Antibody Fv variants against an alphaproteobacterial thioesterase

This site on a thioesterase from Alphaproteobacteria posed a mixed chemical problem. An antibody had to cover aromatic and aliphatic side chains on a helix, fit against a loop rich in alanine and glycine, and accommodate charged arginines and glutamates nearby. All structures and binding effects described here were predicted by computation, and none was measured.

Target sequence: MKNDPRRRELANYHWSAAMETRFADMDVNGHLNNVAIARFFEETRIRFNWALFAGALEGRPRFLVGHVAVDYLAEGRYPAPVTMAYALAEIGRSSFRSAKAMFQDGRCIALCDTVLVHRGESGAAPLPEALRERLEPLLLKG

Starting Fv: VH: QVQLVQSGAEVKKPGASVKVSCKASGYTFTDHYLNWVRQAPGQGLEWMGEIDPEDGGTYYDEKFQGRVTMTRDTSISTAYMELSRLRSDDTAVYYCARGIVSDKYKNDYWGQGTTVTVSS VL: DIQMTQSPSFLSASVGDRVTITCRASQSISKFLAWYQQKPEKAPKRLIYKASKLSSGVPSRFSGSGSGTEFTLTISSLQPEDFATYYCQQTLLLPYTFGQGTKLEIK

The predicted pose of the binder on its target:
């Protein structure tokens, strides 16, 4: 994550959203706390999933979070908004790994990878082909 | 056989709200998302939002966020779109539609459209 | 949001002509593009989905091509009933934006 310079450039991502920060997101030192940053990444995942496949896929595929990693690169602050960015890092047989980033005032302040595992009736199942086709164009640029 | 029938034309004043209905028949209502699309006079198509009739989940285009509410009543297979704080530039024909996004559906189905006029 | 730009905005043609309408996306949408026909005071009708697949009942004179950011709708031999306004729509990511339209008029 942090050693890939492509991850720190907003233009390499396929989807982004601005999110407002709140006073409650800060720690006692006046910086965005680590739990708040993680919650922004979770919100990003939810919004992106809606943007990508709500209404576009047959059925409602189910996923479990298999892994989450966060790199904290710089301190963030209230009240400036953050820009959240989303792309795909890797597409596996039954799972995919997202590449997410948080920006504030033009600076990348955090990175997050999340692995989502597709769930069928009896545990992990191959990604639906229709979903795979929609994920492939969203691999991180560069 | 698949049919979407919308409520009749409406004339509203600025600041009012309008609620357009879309009654579905010929298929299992909860199996398919519905989309709302509008078209101002002489203008192009504008996607407004969608609803999943199964759980009532919605997604709205950002320009309508805070003014639009999409709902449904599964007991009568009917979807609704309510637009509040109307302005003159909300004058348009409003359509409900099924199957306009899905990768699997070979056919799209549209309501007949509902004309909403916003004037002083 | 993904911006969709059509060209030309207006096209004048005669029955029997081959016509081409282009649609450009502001980012790659792979093949997730639909084409619609709309006649005055009627709801739109989808002609093409996934860039190149014909919807049911659409005449074979209509075809779509392209991938990535540039897409084309072609009518191989224009018929009187084809004079209409045509829209593209990206179907990859919400919101599912439309192009501004191309009005095809009789010459």
């Amino acid at each position: 994550m942090k050693n890939d310079p492509r991850r720190r450039e907003l233009a390499n991502y396929h989807w982004s959203a601005a999110m407002e920060t709140r006073f409650a997101d800060m720690d006692v030192n006046g910086h965005l706390n680590n739990v708040a940053i993680a919650r922004f990444f979770e919100e990003t995942r939810i919004r992106f999933n809606w943007a990508l496949f709500a209404g576009a896929l047959e059925g409602r595929p189910r996923f479990l979070v298999g892994h989450v990693a966060v790199d904290y690169l710089a301190e963030g602050r209230y009240p400036a908004p953050v820009t959240m960015a989303y792309a795909l890092a890797e597409i596996g047989r039954s799972s995919f790994r997202s590449a997410k980033a948080m920006f504030q005032d033009g600076r990348c302040i955090a990175l997050c990878d999340t692995v989502l595992v597709h769930r069928g009736e009896s545990g992990a199942a191959p990604l639906p082909e229709a979903l795979r086709e929609r994920l492939e164009p969203l691999l991180l640029k560069g | 056989q698949v049919q979407l029938v919308q409520s009749g034309a409406e004339v509203k004043k600025p600041g009012a709200s309008v609620k357009v209905s879309c009654k579905a028949s010929g298929y299992t209502f909860t199996d398919h998302y519905l989309n709302w699309v509008r078209q101002a006079p002489g203008q192009g198509l504008e996607w407004m939002g969608e609803i999943d009739p199964e759980d009532g989940g919605t997604y709205y285009d950002e320009k309508f966020q805070g003014r639009v509410t999409m709902t449904r009543d599964t007991s009568i297979s009917t979807a609704y779109m309510e637009l509040s704080r109307l302005r003159s530039d909300d004058t348009a024909v409003y359509y409900c539609a099924r199957g306009i996004v899905s990768d699997k559906y070979k056919n799209d189905y549209w309501g007949q459209g509902t004309t909403v006029t916003v004037s002083s | 949001d993904i911006q969709m730009t059509q060209s030309p905005s207006f096209l004048s043609a005669s029955v029997g002509d081959r016509v081409t309408i282009t649609c450009r996306a502001s980012q790659s949408i792979s093949k997730f593009l639909a084409w619609y026909q709309q006649k005055p005071e009627k709801a739109p009708k989808r002609l093409i989905y996934k860039a190149s697949k014909l919807s049911s009942g659409v005449p074979s004179r209509f075809s779509g091509s392209g991938s990535g950011t540039e897409f084309t709708l072609t009518i191989s031999s224009l018929q009187p009933e084809d004079f209409a306004t045509y829209y593209c729509q990206q179907t990859l990511l919400l919101p599912y934006t439309f192009g501004q339209g191309t009005k095809l008029e009789i010459k």

Numbering is sequential along each chain. Antibody residues are marked HC (heavy chain) or LC (light chain), and unmarked residues belong to the target. Each mutant was built on, and compared with, the incumbent, the best design up to that point.

1. LC S30→V + LC L92→R. The serine had rested against P137, while the leucine packed against R134 and hydrogen-bonded to it through its own backbone. Predicted affinity fell sharply. The mutant could not be placed on the target with confidence, so its contacts were unknown. Repulsion between the new arginine and R134 was plausible, but the swaps were not separated.

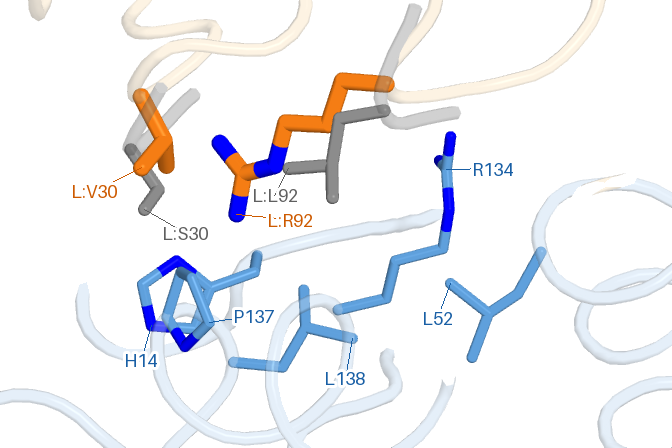
LC L92→R and LC S30→V near H14, L52, R134, P137 and L138, with old side chains gray, new ones orange and target residues blue. These views use one predicted model apiece and draw its polar contacts as dashes; the text follows the consensus of the predictions, so the two can differ.

2. HC Y59→L + LC S30→D. The tyrosine had only grazed W50, and the serine lay against P137. Computed binding went down. The leucine packed against W50 and the aspartate kept the P137 contact, but HC K104 left E58 and HC K106 came close to the like-charged R134. That rearrangement of CDR-H3 may have contributed, as may the loss of the aromatic ring or the new charge beside proline.

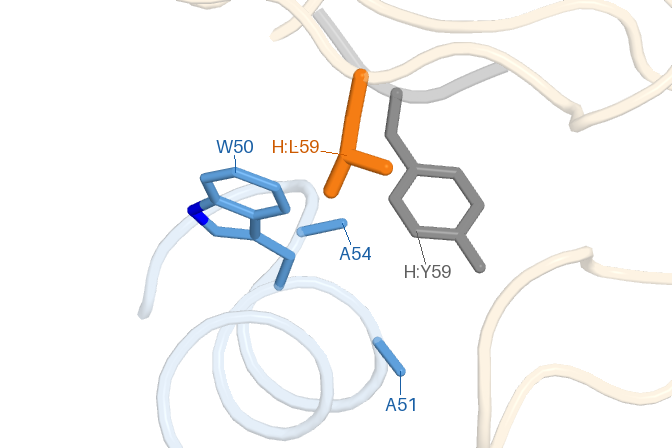
HC Y59→L with target W50, A51 and A54.

3. HC N107→R. This CDR-H3 asparagine had made no lasting contact with the target. The predicted effect was positive, and the mutant became the incumbent. The arginine also stayed out of steady contact, although HC S102 now settled against A56. An indirect effect on loop shape was possible, but the contacts gave no clear explanation.

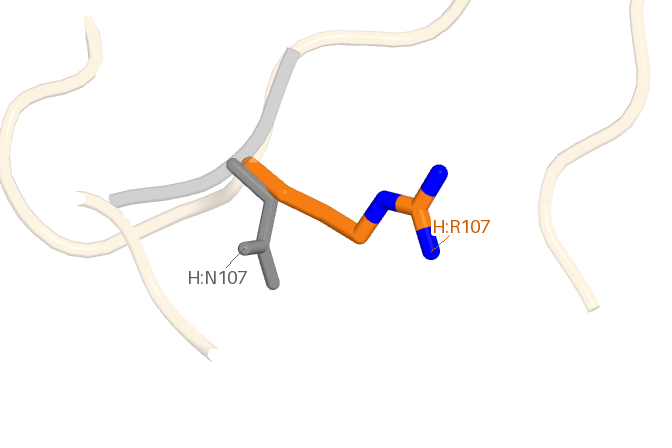
HC N107→R, with no target residue close enough to draw.

4. HC G57→I. The CDR-H2 glycine had just brushed W50. Predicted binding was essentially unchanged, and the swap was dropped. Isoleucine packed against W50, and HC D55 replaced HC E54 in a salt bridge to R60. New hydrogen bonds reached G55 and R60, while some packing at A54 and A56 disappeared, so gains and losses may have cancelled.

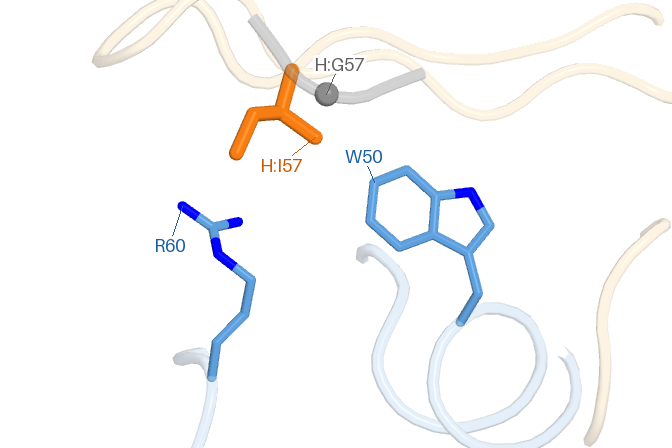
HC G57→I with target W50 and R60.

5. HC D103→N + LC L92→R. The aspartate, paired with R134 in the starting design, had no steady partner in the incumbent. The leucine's backbone had hydrogen-bonded to R134. Predicted binding was far weaker. The asparagine only skimmed A56 and R134, and the arginine lost the backbone bond, making glancing contacts with H14, A51, R134 and L138. Removing an acid and adding a base probably made the surface less hospitable to R134, although neither swap was tested alone.

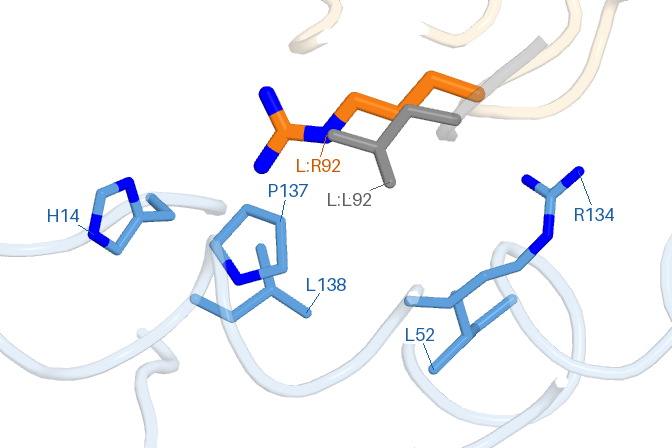
LC L92→R with target H14, L52, R134, P137 and L138.

6. HC Y33→H + HC S102→A. The tyrosine had covered A54 and G55, and the serine had touched A56. Predicted affinity rose, and both swaps were carried forward. Histidine kept the tyrosine's contacts and added W50, while alanine stayed on A56. HC E50 and HC D52 also engaged W50, and HC Y59 reached A51. A smaller ring may have let the heavy chain settle against the helix, and alanine may have suited its nonpolar neighbor, but the credit belonged to the pair.

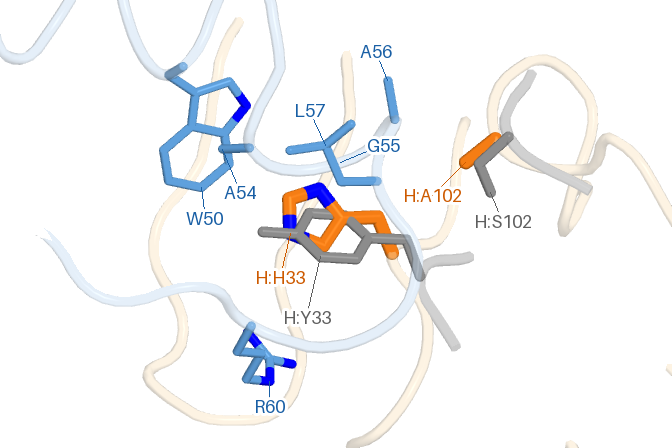
HC Y33→H and HC S102→A with target W50, A54, G55, A56, L57 and R60.

7. LC K50→N. The CDR-L2 lysine had formed a salt bridge with E133. Computed binding held about level, and the incumbent stayed. Asparagine found no stable contact. The bridge therefore seemed dispensable, perhaps because LC K31 also paired with E133.

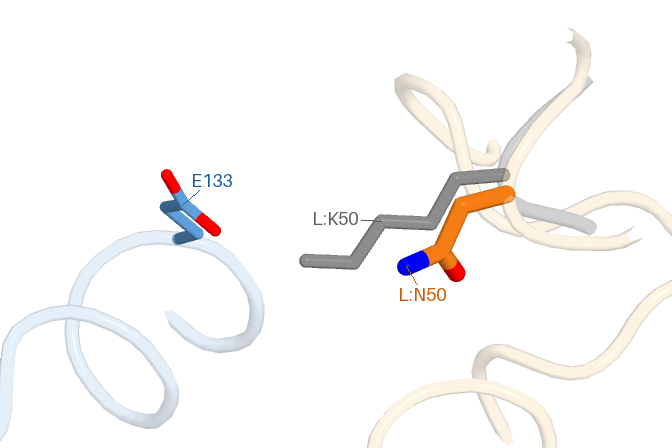
LC K50→N with target E133.

8. HC T58→A + HC A102→S. The threonine had lightly touched W50, and the alanine sat against A56. The pair was predicted to diminish binding. HC A58 had no steady partner, while the restored serine hydrogen-bonded to the A56 backbone and touched E58. HC H33, however, lost W50 and A54, and HC T30 lost its backbone bond to R60. The new contacts may have come at the cost of a better fit along CDR-H1.

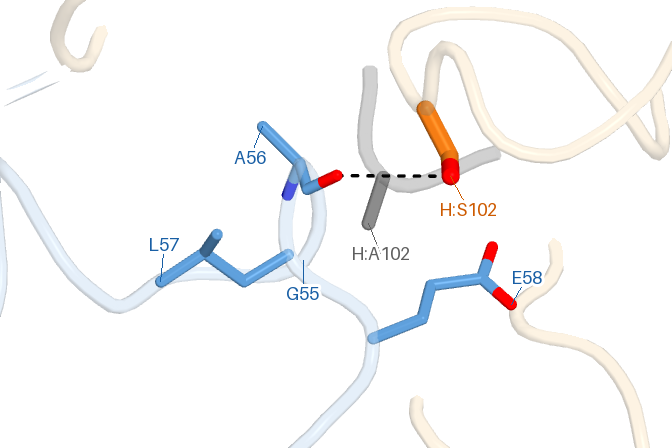
HC A102→S with target G55, A56, L57 and E58.

9. HC T58→V. This CDR-H2 threonine had been in marginal contact with W50. The predicted effect was roughly neutral, and threonine was retained. The similarly shaped valine grazed W50 in the same way, suggesting that the hydroxyl mattered little. Extra contacts elsewhere with W15, A56 and R134 brought no evident benefit.

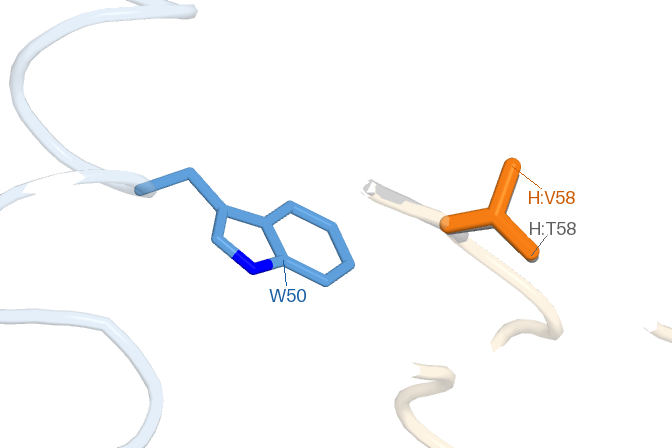
HC T58→V with target W50.

10. HC Y59→A + LC L93→I. The tyrosine had lain against W50 and A51, and the leucine had nestled among W15, F48, A51, L52 and L138. Computed binding went down steeply. Alanine made no sustained contact, isoleucine kept only F48 and A51, and HC H33 slipped off W50 and A54. Thinner hydrophobic packing from both chains was the likely cause. Isoleucine matches leucine in size but branches closer to the backbone, which may have limited its reach.

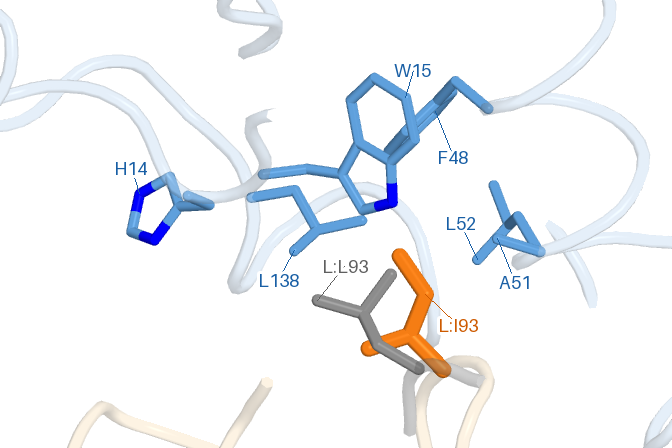
LC L93→I with target H14, W15, F48, A51, L52 and L138.

11. HC E50→D + HC D108→Q. The glutamate had packed against target W50 and hydrogen-bonded to it, whereas HC D108 had no regular target partner. The swaps were predicted to boost binding, and both entered the incumbent. The shorter acid kept the hydrogen bond without the packing, and glutamine stayed off the interface. HC K104 gained A56, while LC L93 lost F48. A better-fitting acid or the removal of a negative charge from CDR-H3 could have helped, and the contacts did not settle which.

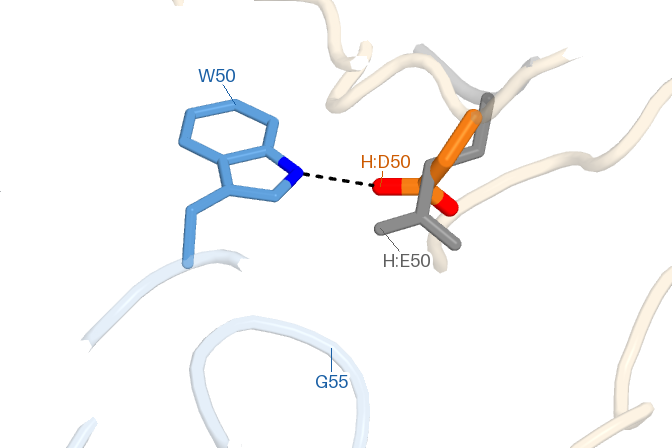
HC E50→D with target W50 and G55.

12. HC H33→F. The histidine had spanned W50, A54 and G55. Predicted affinity hardly moved, so histidine stayed. Phenylalanine covered the same residues, although CDR-H3 gave up its salt bridge to R134 and some contact with A56 and L57 while gaining contact with E58. A flat ring seemed more important here than histidine's polar nitrogens.

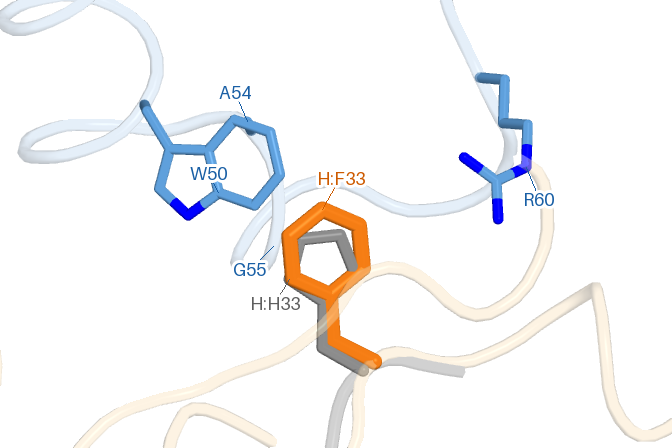
HC H33→F with target W50, A54, G55 and R60.

13. HC H33→N + LC K31→R. The histidine had rested on W50, A54 and G55, and the lysine had made a salt bridge with E133. The predicted effect was strongly negative. Asparagine scarcely reached A54 and G55, arginine failed to keep the bridge, and HC D50 lost its hydrogen bond to W50. Either the missing ring or the missing charge pair could have been responsible, or both together.

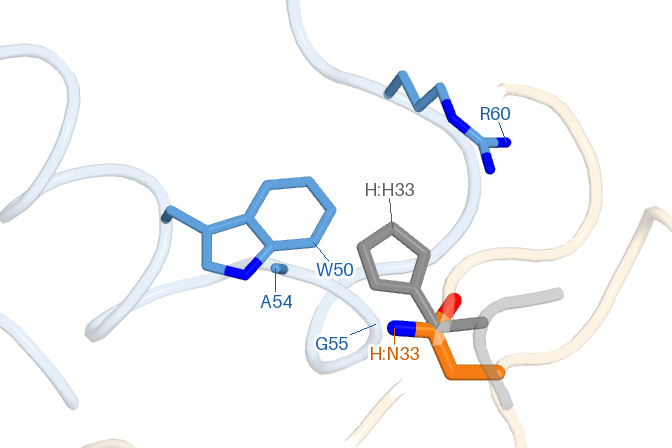
HC H33→N with target W50, A54, G55 and R60.

14. HC D31→S + LC L93→V. The aspartate had only brushed R60, while the leucine packed against A51, L52 and L138. Predicted binding was weaker. Serine had no steady contact, and valine retained A51 alone. The lost hydrophobic packing looked the likelier cause, since the aspartate's contact had been so slight.

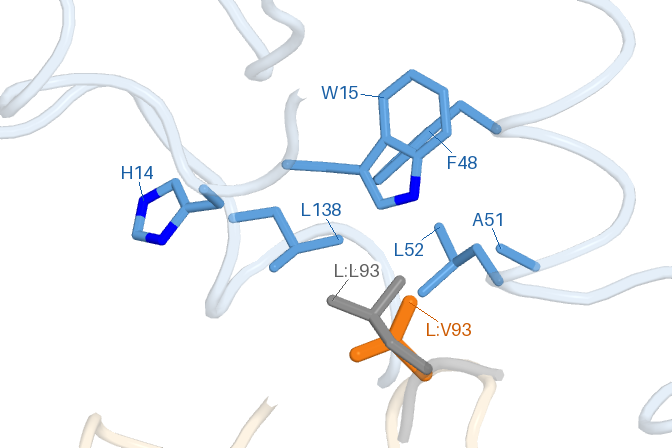
LC L93→V with target H14, W15, F48, A51, L52 and L138.

15. LC L93→V. In the incumbent, this CDR-L3 leucine still touched A51, L52 and L138. Predicted affinity fell, showing that this swap was enough to incur a penalty. Valine again reached only A51, and CDR-H3 also lost contacts with R134, A56 and L57. The side chain was probably too short to fill the space beside L52 and L138.

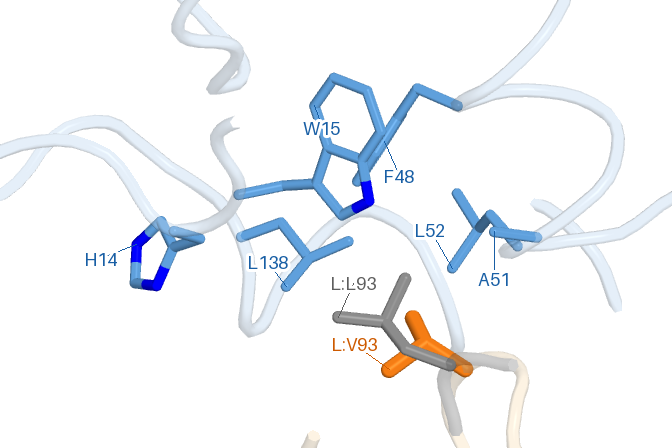
LC L93→V among target H14, W15, F48, A51, L52 and L138.

The best design overall was mutant 11, which carried HC Y33→H + HC E50→D + HC S102→A + HC N107→R + HC D108→Q and an unchanged light chain. Its predicted binding was far stronger than that of the starting Fv, and its interface was modelled with confidence.

Final Fv: VH: QVQLVQSGAEVKKPGASVKVSCKASGYTFTDHHLNWVRQAPGQGLEWMGDIDPEDGGTYYDEKFQGRVTMTRDTSISTAYMELSRLRSDDTAVYYCARGIVADKYKRQYWGQGTTVTVSS VL: DIQMTQSPSFLSASVGDRVTITCRASQSISKFLAWYQQKPEKAPKRLIYKASKLSSGVPSRFSGSGSGTEFTLTISSLQPEDFATYYCQQTLLLPYTFGQGTKLEIK

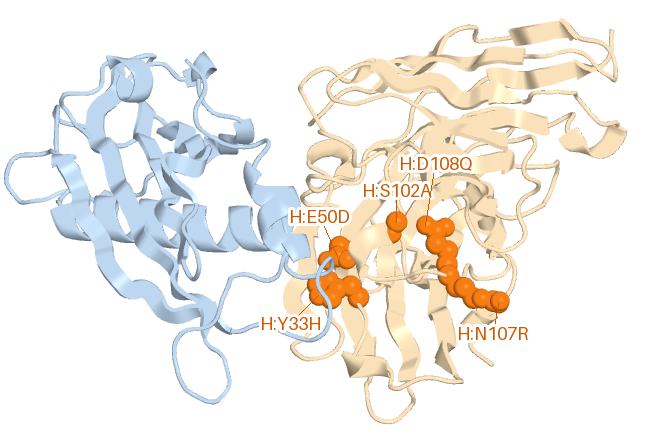
The whole final complex, with the target pale blue, the antibody pale orange and side chains that differ from the start as orange spheres.

The predictions favored close coverage of the target's W50, A51 and L52. LC 93 did best as leucine, which reached L52 and L138, and neighboring LC L94 added packing and a backbone hydrogen bond to A51. At HC 33, a compact ring, histidine or phenylalanine, suited the surface formed by W50, A54 and G55. HC Y59 and a hydrogen bond from HC D50 further enclosed W50. HC D50, HC A102 and HC Q108 were favored only within paired swaps, whereas HC R107 helped alone, without a steady contact.

Around this core, the preferred design matched charges: HC D52 and HC E54 faced R60, HC D103 faced R134, and LC K31 and the replaceable LC K50 faced E133. LC L92 held R134 through packing and a backbone bond. The clearest thing to avoid was a shorter, beta-branched side chain at LC 93. On the less certain evidence of paired swaps, the predictions also disfavored arginine at LC 92, loss of the ring at HC 33 or HC 59, and the replacements tried for LC S30 and LC K31.